# Side-chain changes in a nanobody against a Microbulbifer DUF7661 protein

A phenylalanine on a β-strand sits in the middle of this binding site, with an arginine further along the strand and a helix alongside. The target is a DUF7661 domain-containing protein from Microbulbifer, and the binder is a nanobody. Every structure and outcome here is a prediction, and none rests on a binding measurement.

Target sequence: MERYKYNIFGREVLVERNKNHWKTFYQSSEGKRRDTEIFVPPEITEGELTQYLSDLCHEWATERHPFVVRLGKK

Starting nanobody: QVQLVESGGGLVQPGGSLRLSCAASGFSFSSSSILIMGWFRQAPGQGLEAVAAINMKTGTAYYADSVKGRFTISRDNSKNTLYLQMNSLRAEDTAVYYCAADSSKYVLDPLNFEYWGQGTLVTVSS

Computed backbone of the complex, before any changes:
């Protein structure tokens, strides 16, 4: 299982790849997880992930948070 | 064509300051399609980490949590130069620092940046 941490226009999201599925979670400062409504199709590759999230979540962008940031691989 | 050249790295003691510069050529900050510029760093044995970035249209900045309050990204359009002011330096800031630019999206993912400098080494050591 591979895990990727993102800051998507100010929201911290953990993106996990299980064998055939992507799962996404909001992550609290205490490390607790809450499901998101973000759906990532199983055909999206790791290399396409950042652009896909940027396109999907574009309405989240604000003047204070205009960026999608890949924070790292867990 | 597009070139980014970093300078200003060196050896500095903990608590000290450095200013990195990234001189850009092949495009103009004031009239270009470059959407985002930023600084990435790579410590020995580690991957690239986003440090700071600036939205070239609005000037809005991003900072990694590890550098907030200590580092400031800025630019001078008349000199076509991006800066990173680094204050209160710590040993864990030791890394090669890279300037990068991208024209497609406001995305800080080192795998997706189009243009990169050669890097400048910052060593923080007593």

Numbering runs sequentially along each chain, without an antibody scheme. Each variant is built on and compared with the template, meaning the best design so far.

At the start, binder Ile36 in CDR1 and Asn55 and Tyr62 in CDR2 gather around target Phe67. CDR3 pairs its backbone with target Val68 and Arg70 and also reaches the helix around target Thr50.

## 1. Tyr106Thr + Leu108Asp

Tyr106Thr + Leu108Asp scores below the starting design. In the template, both CDR3 residues hydrogen-bond to the strand's backbone, while their side chains rest on target Phe67 and Val69, respectively. The variant cannot be placed with confidence. Losing an aromatic ring and putting a charge beside valine could each be costly.

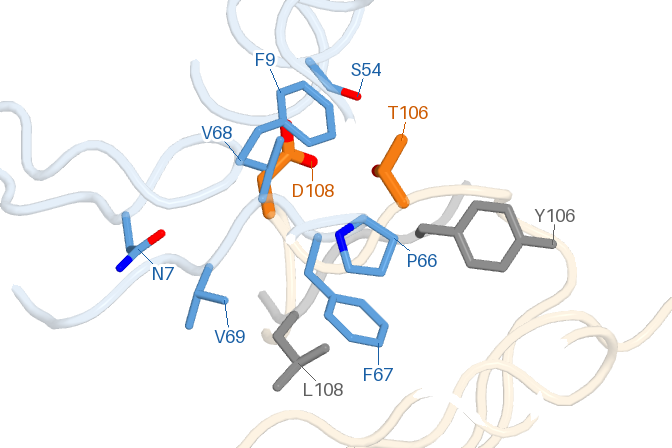
Tyr106Thr + Leu108Asp laid onto the template's pose, with old side chains in gray, new ones in orange and target residues, including Phe67 and Val69, in blue. These views use one predicted model apiece and draw its polar contacts as dashes; the text follows the consensus of the predictions, so the two can differ.

## 2. Ile36Trp

Ile36Trp is disfavored by the calculation. The CDR1 isoleucine lies against target Phe67, and with tryptophan no reliable pose emerges. Both residues are hydrophobic, so the likely difficulty is fitting the much larger indole ring.

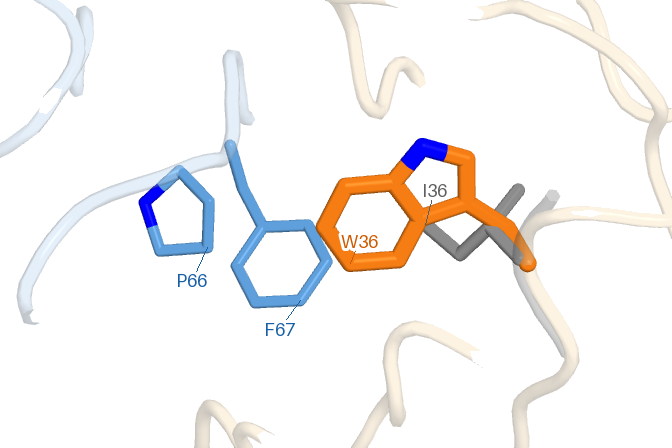
Ile36Trp overlaid on the template's pose beside target Pro66 and Phe67.

## 3. Ala61Thr + Tyr62Leu

Predicted affinity decreases with Ala61Thr + Tyr62Leu. In CDR2, binder Ala61 only grazes target Phe67, whereas Tyr62 covers both target Phe67 and Val69. Leucine may be unable to span that surface as a flat ring does, but the variant's pose is uncertain and the threonine may contribute.

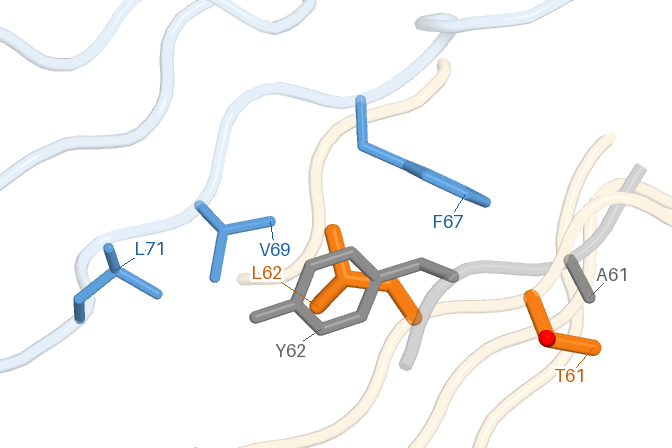
Ala61Thr + Tyr62Leu near target Phe67, Val69 and Leu71.

## 4. Val107Gly

Val107Gly scores far above the template and replaces it. The CDR3 valine presses on target Thr50, while glycine only brushes target Thr50, Ser54 and Val68. Next door, binder Tyr106 leaves target Phe67 and settles against target Phe9, Ser54 and His58, and binder Lys105 loses its contact with target Gln51.

The branched valine probably holds the loop away from the helix. Removing a side chain can be worthwhile when it lets a neighbor fit better.

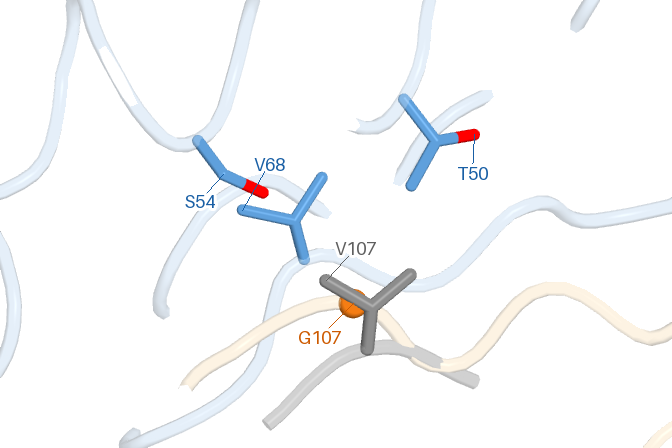
Val107Gly facing target Thr50, Ser54 and Val68.

## 5. Ile54Leu + Asn112Tyr

Ile54Leu + Asn112Tyr ranks far worse. CDR2 position 54 stays at the fringe of target Phe67. In CDR3, the asparagine's faint contacts give way to a tyrosine that hydrogen-bonds to target Glu46 and lies on target Gly47, and binder Leu108 gains contact with target Phe67.

However, binder Thr60 loses its hydrogen bond to the backbone of target Glu63, and binder Tyr106 parts from target Ser54. New contacts at one edge may shift the nanobody at the expense of others.

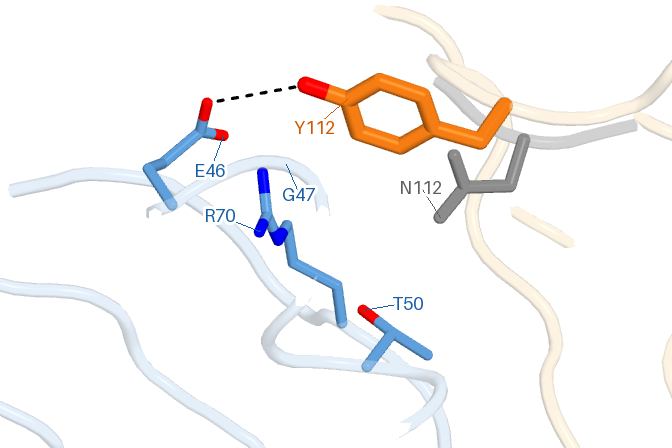
Asn112Tyr with target Glu46, Gly47, Thr50 and Arg70.

## 6. Tyr106Trp

Tyr106Trp is predicted to bind more weakly. Tryptophan keeps the tyrosine's contacts with target Phe9, Ser54, His58 and Ala61, as well as the backbone bond to target Val68. The one loss is the bond from binder Thr60 to target Glu63, which suggests that accommodating the larger ring disturbs the fit elsewhere.

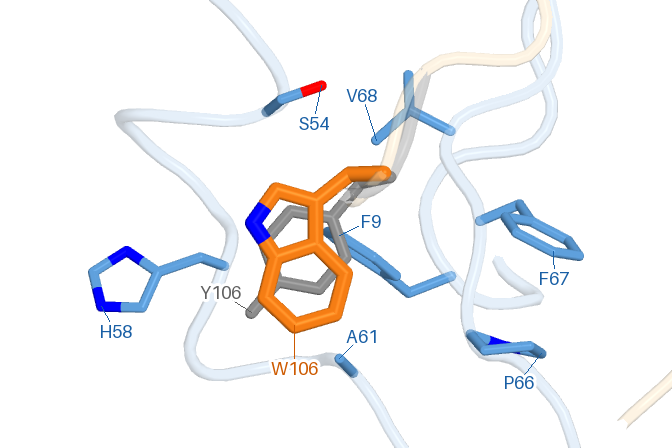
Tyr106Trp among target Phe9, Ser54, His58 and Ala61.

## 7. Gly107Val + Asp109Glu

Gly107Val + Asp109Glu scores far below the template and yields no dependable pose. Binder Asp109 normally hydrogen-bonds to target Thr50 and forms a salt bridge with target Arg70. Glutamate keeps the charge but may reach too far. Restoring valine reverses variant 4, however, and could explain the drop alone.

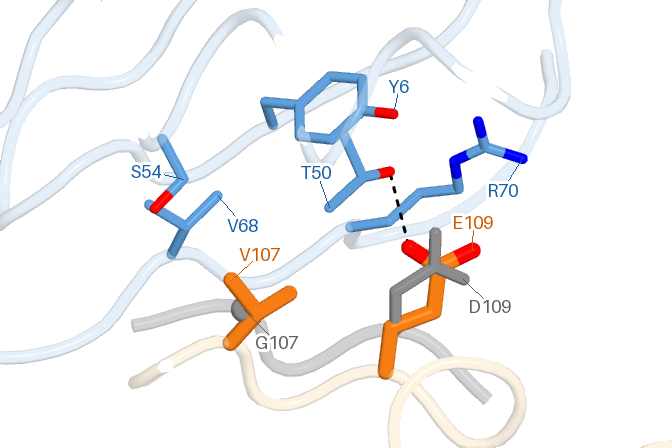
Gly107Val + Asp109Glu near target Thr50, Ser54, Val68 and Arg70.

## 8. Leu111Val + Asn112Lys

With Leu111Val + Asn112Lys, predicted affinity decreases sharply. Binder Leu111 in CDR3 leans on target Arg70, and the shorter valine makes no lasting contact. Lysine engages target Gly47 more closely than asparagine does, adding a hydrogen bond to its backbone. Lost cover over the arginine, or an added positive charge nearby, may outweigh that bond.

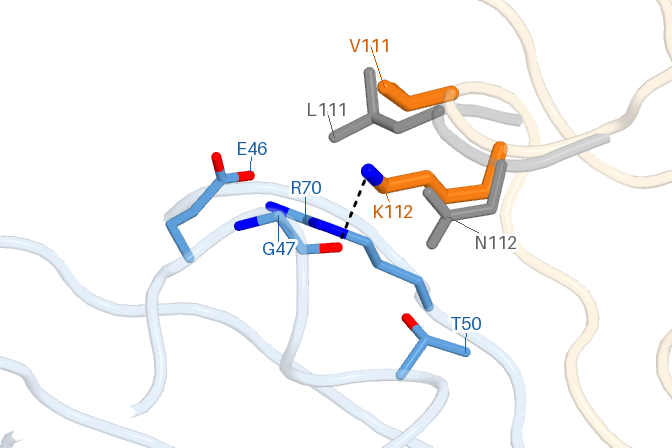
Leu111Val + Asn112Lys beside target Glu46, Gly47 and Arg70.

## 9. Thr60Gly

Thr60Gly is strongly disfavored by the calculation. The CDR2 threonine bonds to the backbone of target Glu63 and sits against target Arg64 and Pro66, while glycine merely skims this loop. Binder Leu108 gains target Phe67, but binder Leu111 loses target Arg70. In this template, threonine appears to steady one end of the interface.

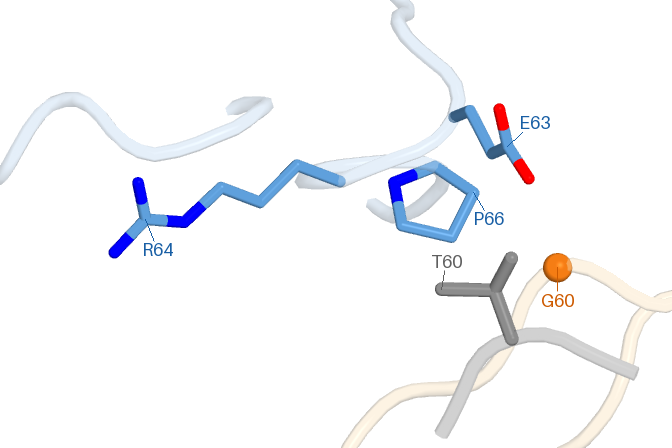
Thr60Gly next to target Glu63, Arg64 and Pro66.

## 10. Asp109His + Asn112Ala

Asp109His + Asn112Ala ranks far worse, with no trustworthy placement. Histidine lacks the negative charge that pairs binder Asp109 with target Arg70. Since binder Asn112 has only glancing contact with target Gly47 and Thr50, the salt bridge is the likelier loss to matter, though neither change is tested alone.

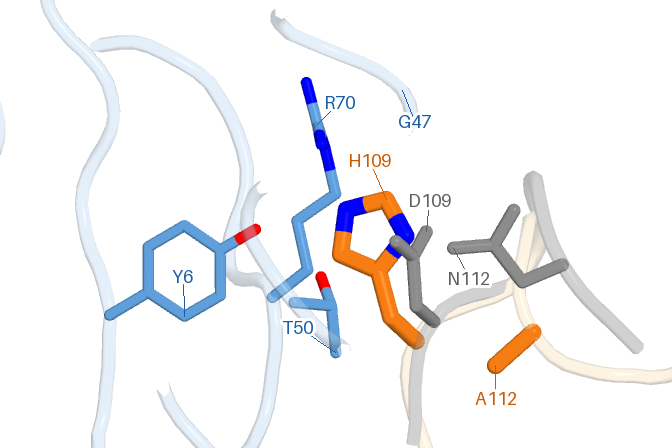
Asp109His + Asn112Ala laid onto the template's pose near target Gly47, Thr50 and Arg70.

## 11. Gly107Ala + Leu111Val

Gly107Ala + Leu111Val is predicted to bind much more weakly, and its pose is unresolved. Alanine adds a methyl group near target Thr50, Ser54 and Val68, while valine shortens the side chain covering target Arg70. Leu111Val also appears in variant 8, which casts suspicion on it without isolating it.

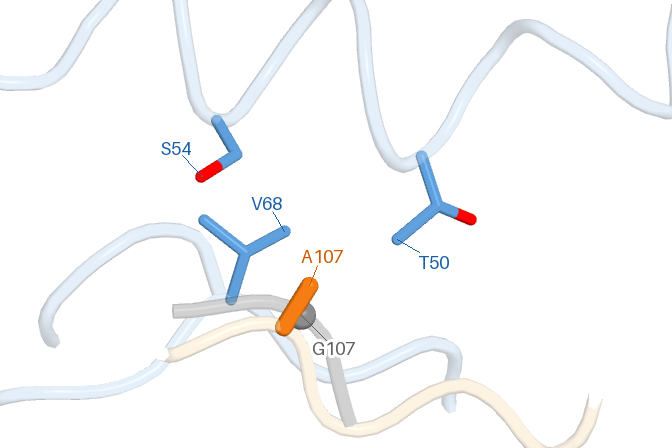
Gly107Ala with target Thr50, Ser54 and Val68.

## 12. Leu35Asn + Gly107Ala

Predicted affinity increases with Leu35Asn + Gly107Ala, and both changes enter the template. CDR1 position 35 has no persistent target contact before or after. Alanine keeps the glycine's light contacts and also brushes target Gln51. Binder Leu108 gains target Phe67, while binder Tyr106 loses target Ser54.

Alanine can therefore be accommodated, which points further toward Leu111Val as the problem in variant 11. The gain here could come from either change.

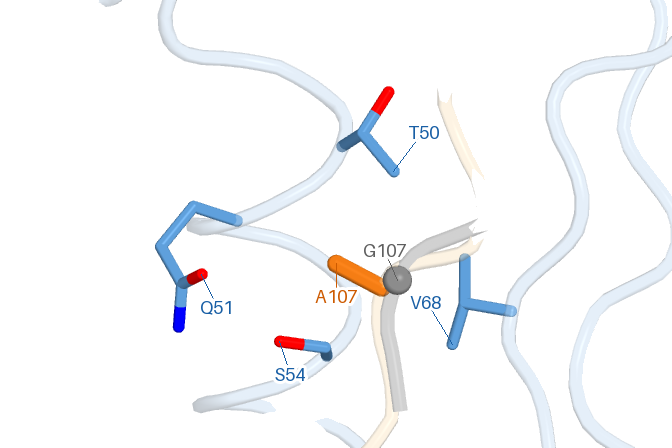
Gly107Ala facing target Thr50, Gln51, Ser54 and Val68.

## 13. Tyr106Leu

Tyr106Leu scores far below the new template. Leucine retains the backbone bond to target Val68 and still meets target Phe9 and His58, but no longer reaches target Ala61. Taken with variant 6, this suggests a pocket suited to a single aromatic ring, which leucine underfills and tryptophan strains.

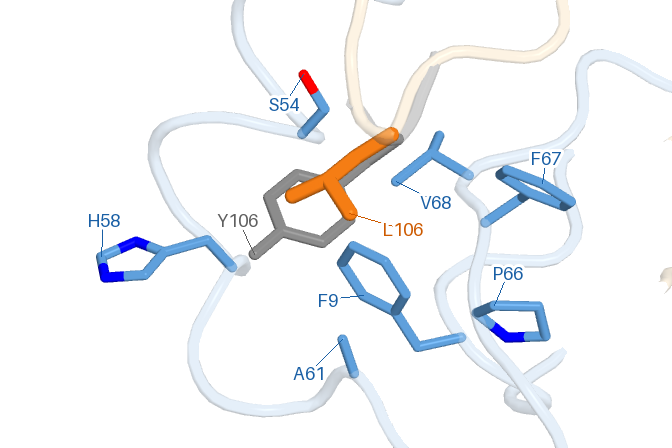
Tyr106Leu among target Phe9, His58, Ala61 and Val68.

## 14. Thr60Gly + Leu108Val

The calculation strongly disfavors Thr60Gly + Leu108Val and finds no convincing pose. In this template, binder Thr60 rests on target Glu63 and Pro66. Binder Leu108 covers target Phe67 and Val69 while its backbone bonds to target Val68 and Arg70. Trimming both side chains plausibly loosens two parts of the interface at once.

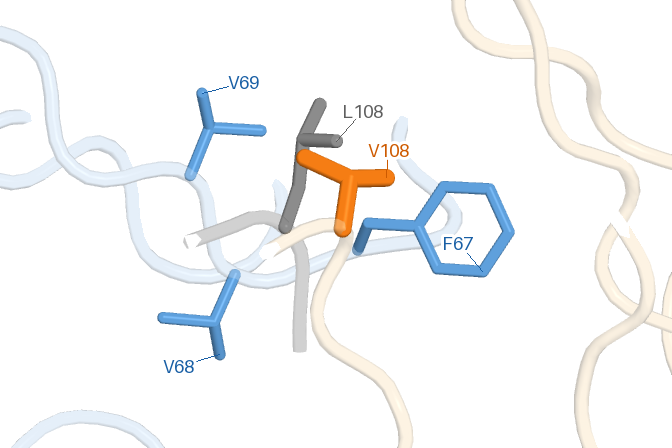
Leu108Val against target Phe67, Val68 and Val69.

## 15. Thr60Gly

Thr60Gly alone ranks far worse on this template too. Packing against target Glu63 and Pro66 fades to a light touch, and binder Asn55 moves against that proline. Binder Tyr106 trades target His58 for Phe67, and binder Leu108 loses its backbone bond to target Arg70.

Binder Lys105 gains target His58, and framework Asp65 moves clear of the like-charged target Glu12, but these apparently cannot offset the disturbed fit.

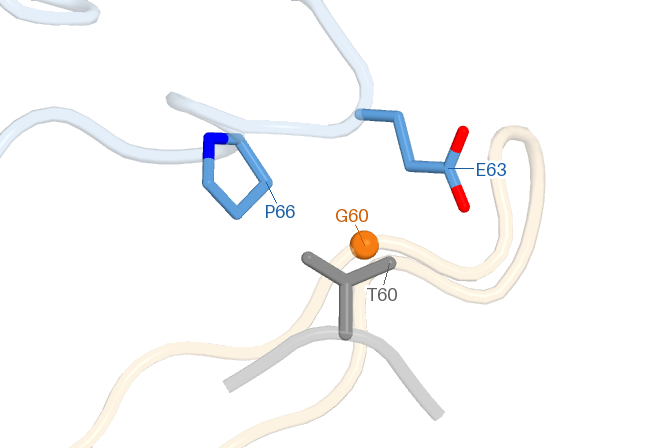
Thr60Gly beside target Glu63 and Pro66.

## 16. Met56Leu + Thr60Gly

Met56Leu + Thr60Gly is predicted to bind more tightly and becomes the template. Glycine again only skims target Glu63, Pro66 and Phe67, yet the CDR3 contacts now hold.

This design differs from variant 15 only by Met56Leu, so leucine makes the difference when glycine is present. Neither residue at CDR2 position 56 touches the target steadily, so direct contacts do not explain why. An effect on the loop's shape is one possibility.

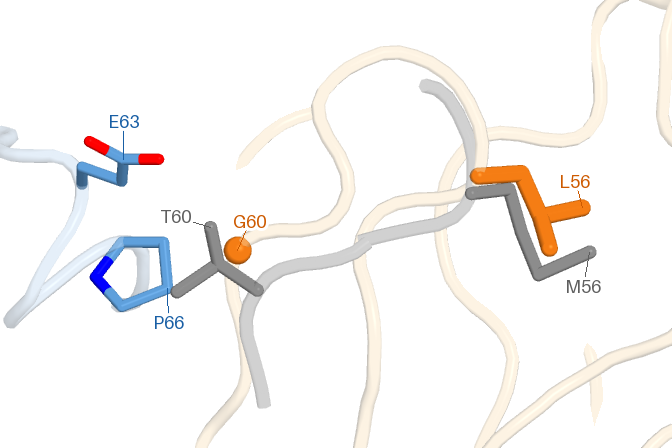
Met56Leu + Thr60Gly with target Glu63 and Pro66.

## 17. Asp109Arg + Leu111Trp

Predicted affinity decreases steeply with Asp109Arg + Leu111Trp. The new arginine still touches target Thr50, but the hydrogen bond and the salt bridge to target Arg70 are gone. Tryptophan fails to keep the leucine's contact with that same arginine. Binder Leu108 and Asn112 also lose their bonds to the backbones of target Arg70 and Gly47, respectively. Charge repulsion and added bulk may together lift this end of CDR3 away.

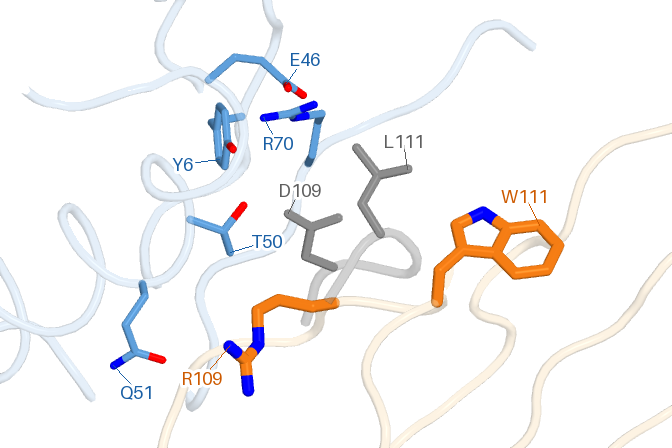
Asp109Arg + Leu111Trp near target Glu46, Thr50 and Arg70.

## 18. Ala53Ile + Leu108Trp

Ala53Ile + Leu108Trp scores far below the template and cannot be positioned reliably. Binder Ala53 in CDR2 and Leu108 in CDR3 both already touch target Phe67. Enlarging them together probably overcrowds the ring and may disrupt the adjacent backbone pairing.

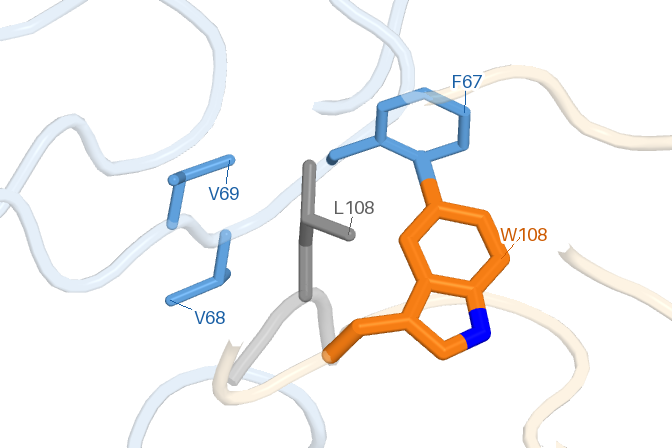
Leu108Trp beside target Phe67, Val68 and Val69.

## What this target wants from a binder

The best design is variant 16, which carries Leu35Asn + Met56Leu + Thr60Gly + Val107Ala relative to the start. It ranks far better than the starting nanobody, and its interface is predicted with confidence.

Final sequence: QVQLVESGGGLVQPGGSLRLSCAASGFSFSSSSINIMGWFRQAPGQGLEAVAAINLKTGGAYYADSVKGRFTISRDNSKNTLYLQMNSLRAEDTAVYYCAADSSKYALDPLNFEYWGQGTLVTVSS

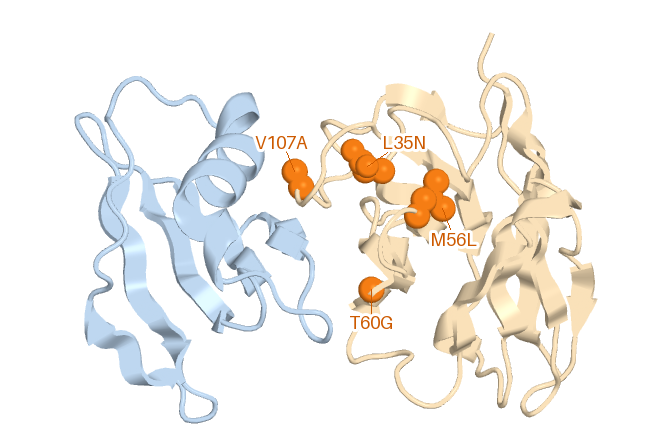
The final complex, with the target in pale blue, the binder in pale orange and side chains that differ from the start as orange spheres.

The predictions favor a CDR3 that pairs with the target strand through the backbones of binder Tyr106 and Leu108. Tyrosine is the preferred fit against target Phe9, His58 and Ala61, and leucine suits target Phe67 and Val69. Between them, position 107 does best when small, as glycine or alanine.

Around target Phe67, the favored arrangement keeps binder Ile36, Ala53, Asn55 and the aromatic Tyr62. At target Arg70, it keeps the short, negative Asp109 and the hydrophobic Leu111, with binder Asn112 bonding to the backbone of target Gly47. Most of these preferences rest on paired changes, and Asn55 is never varied.

The calculations argue against extra bulk around target Phe67, valine at binder position 107, loss of the negative charge at 109 and large residues at 112. Glycine at binder position 60 is favored only alongside Leu56, so a change is best judged together with its loop, including residues that make no steady contact with the target.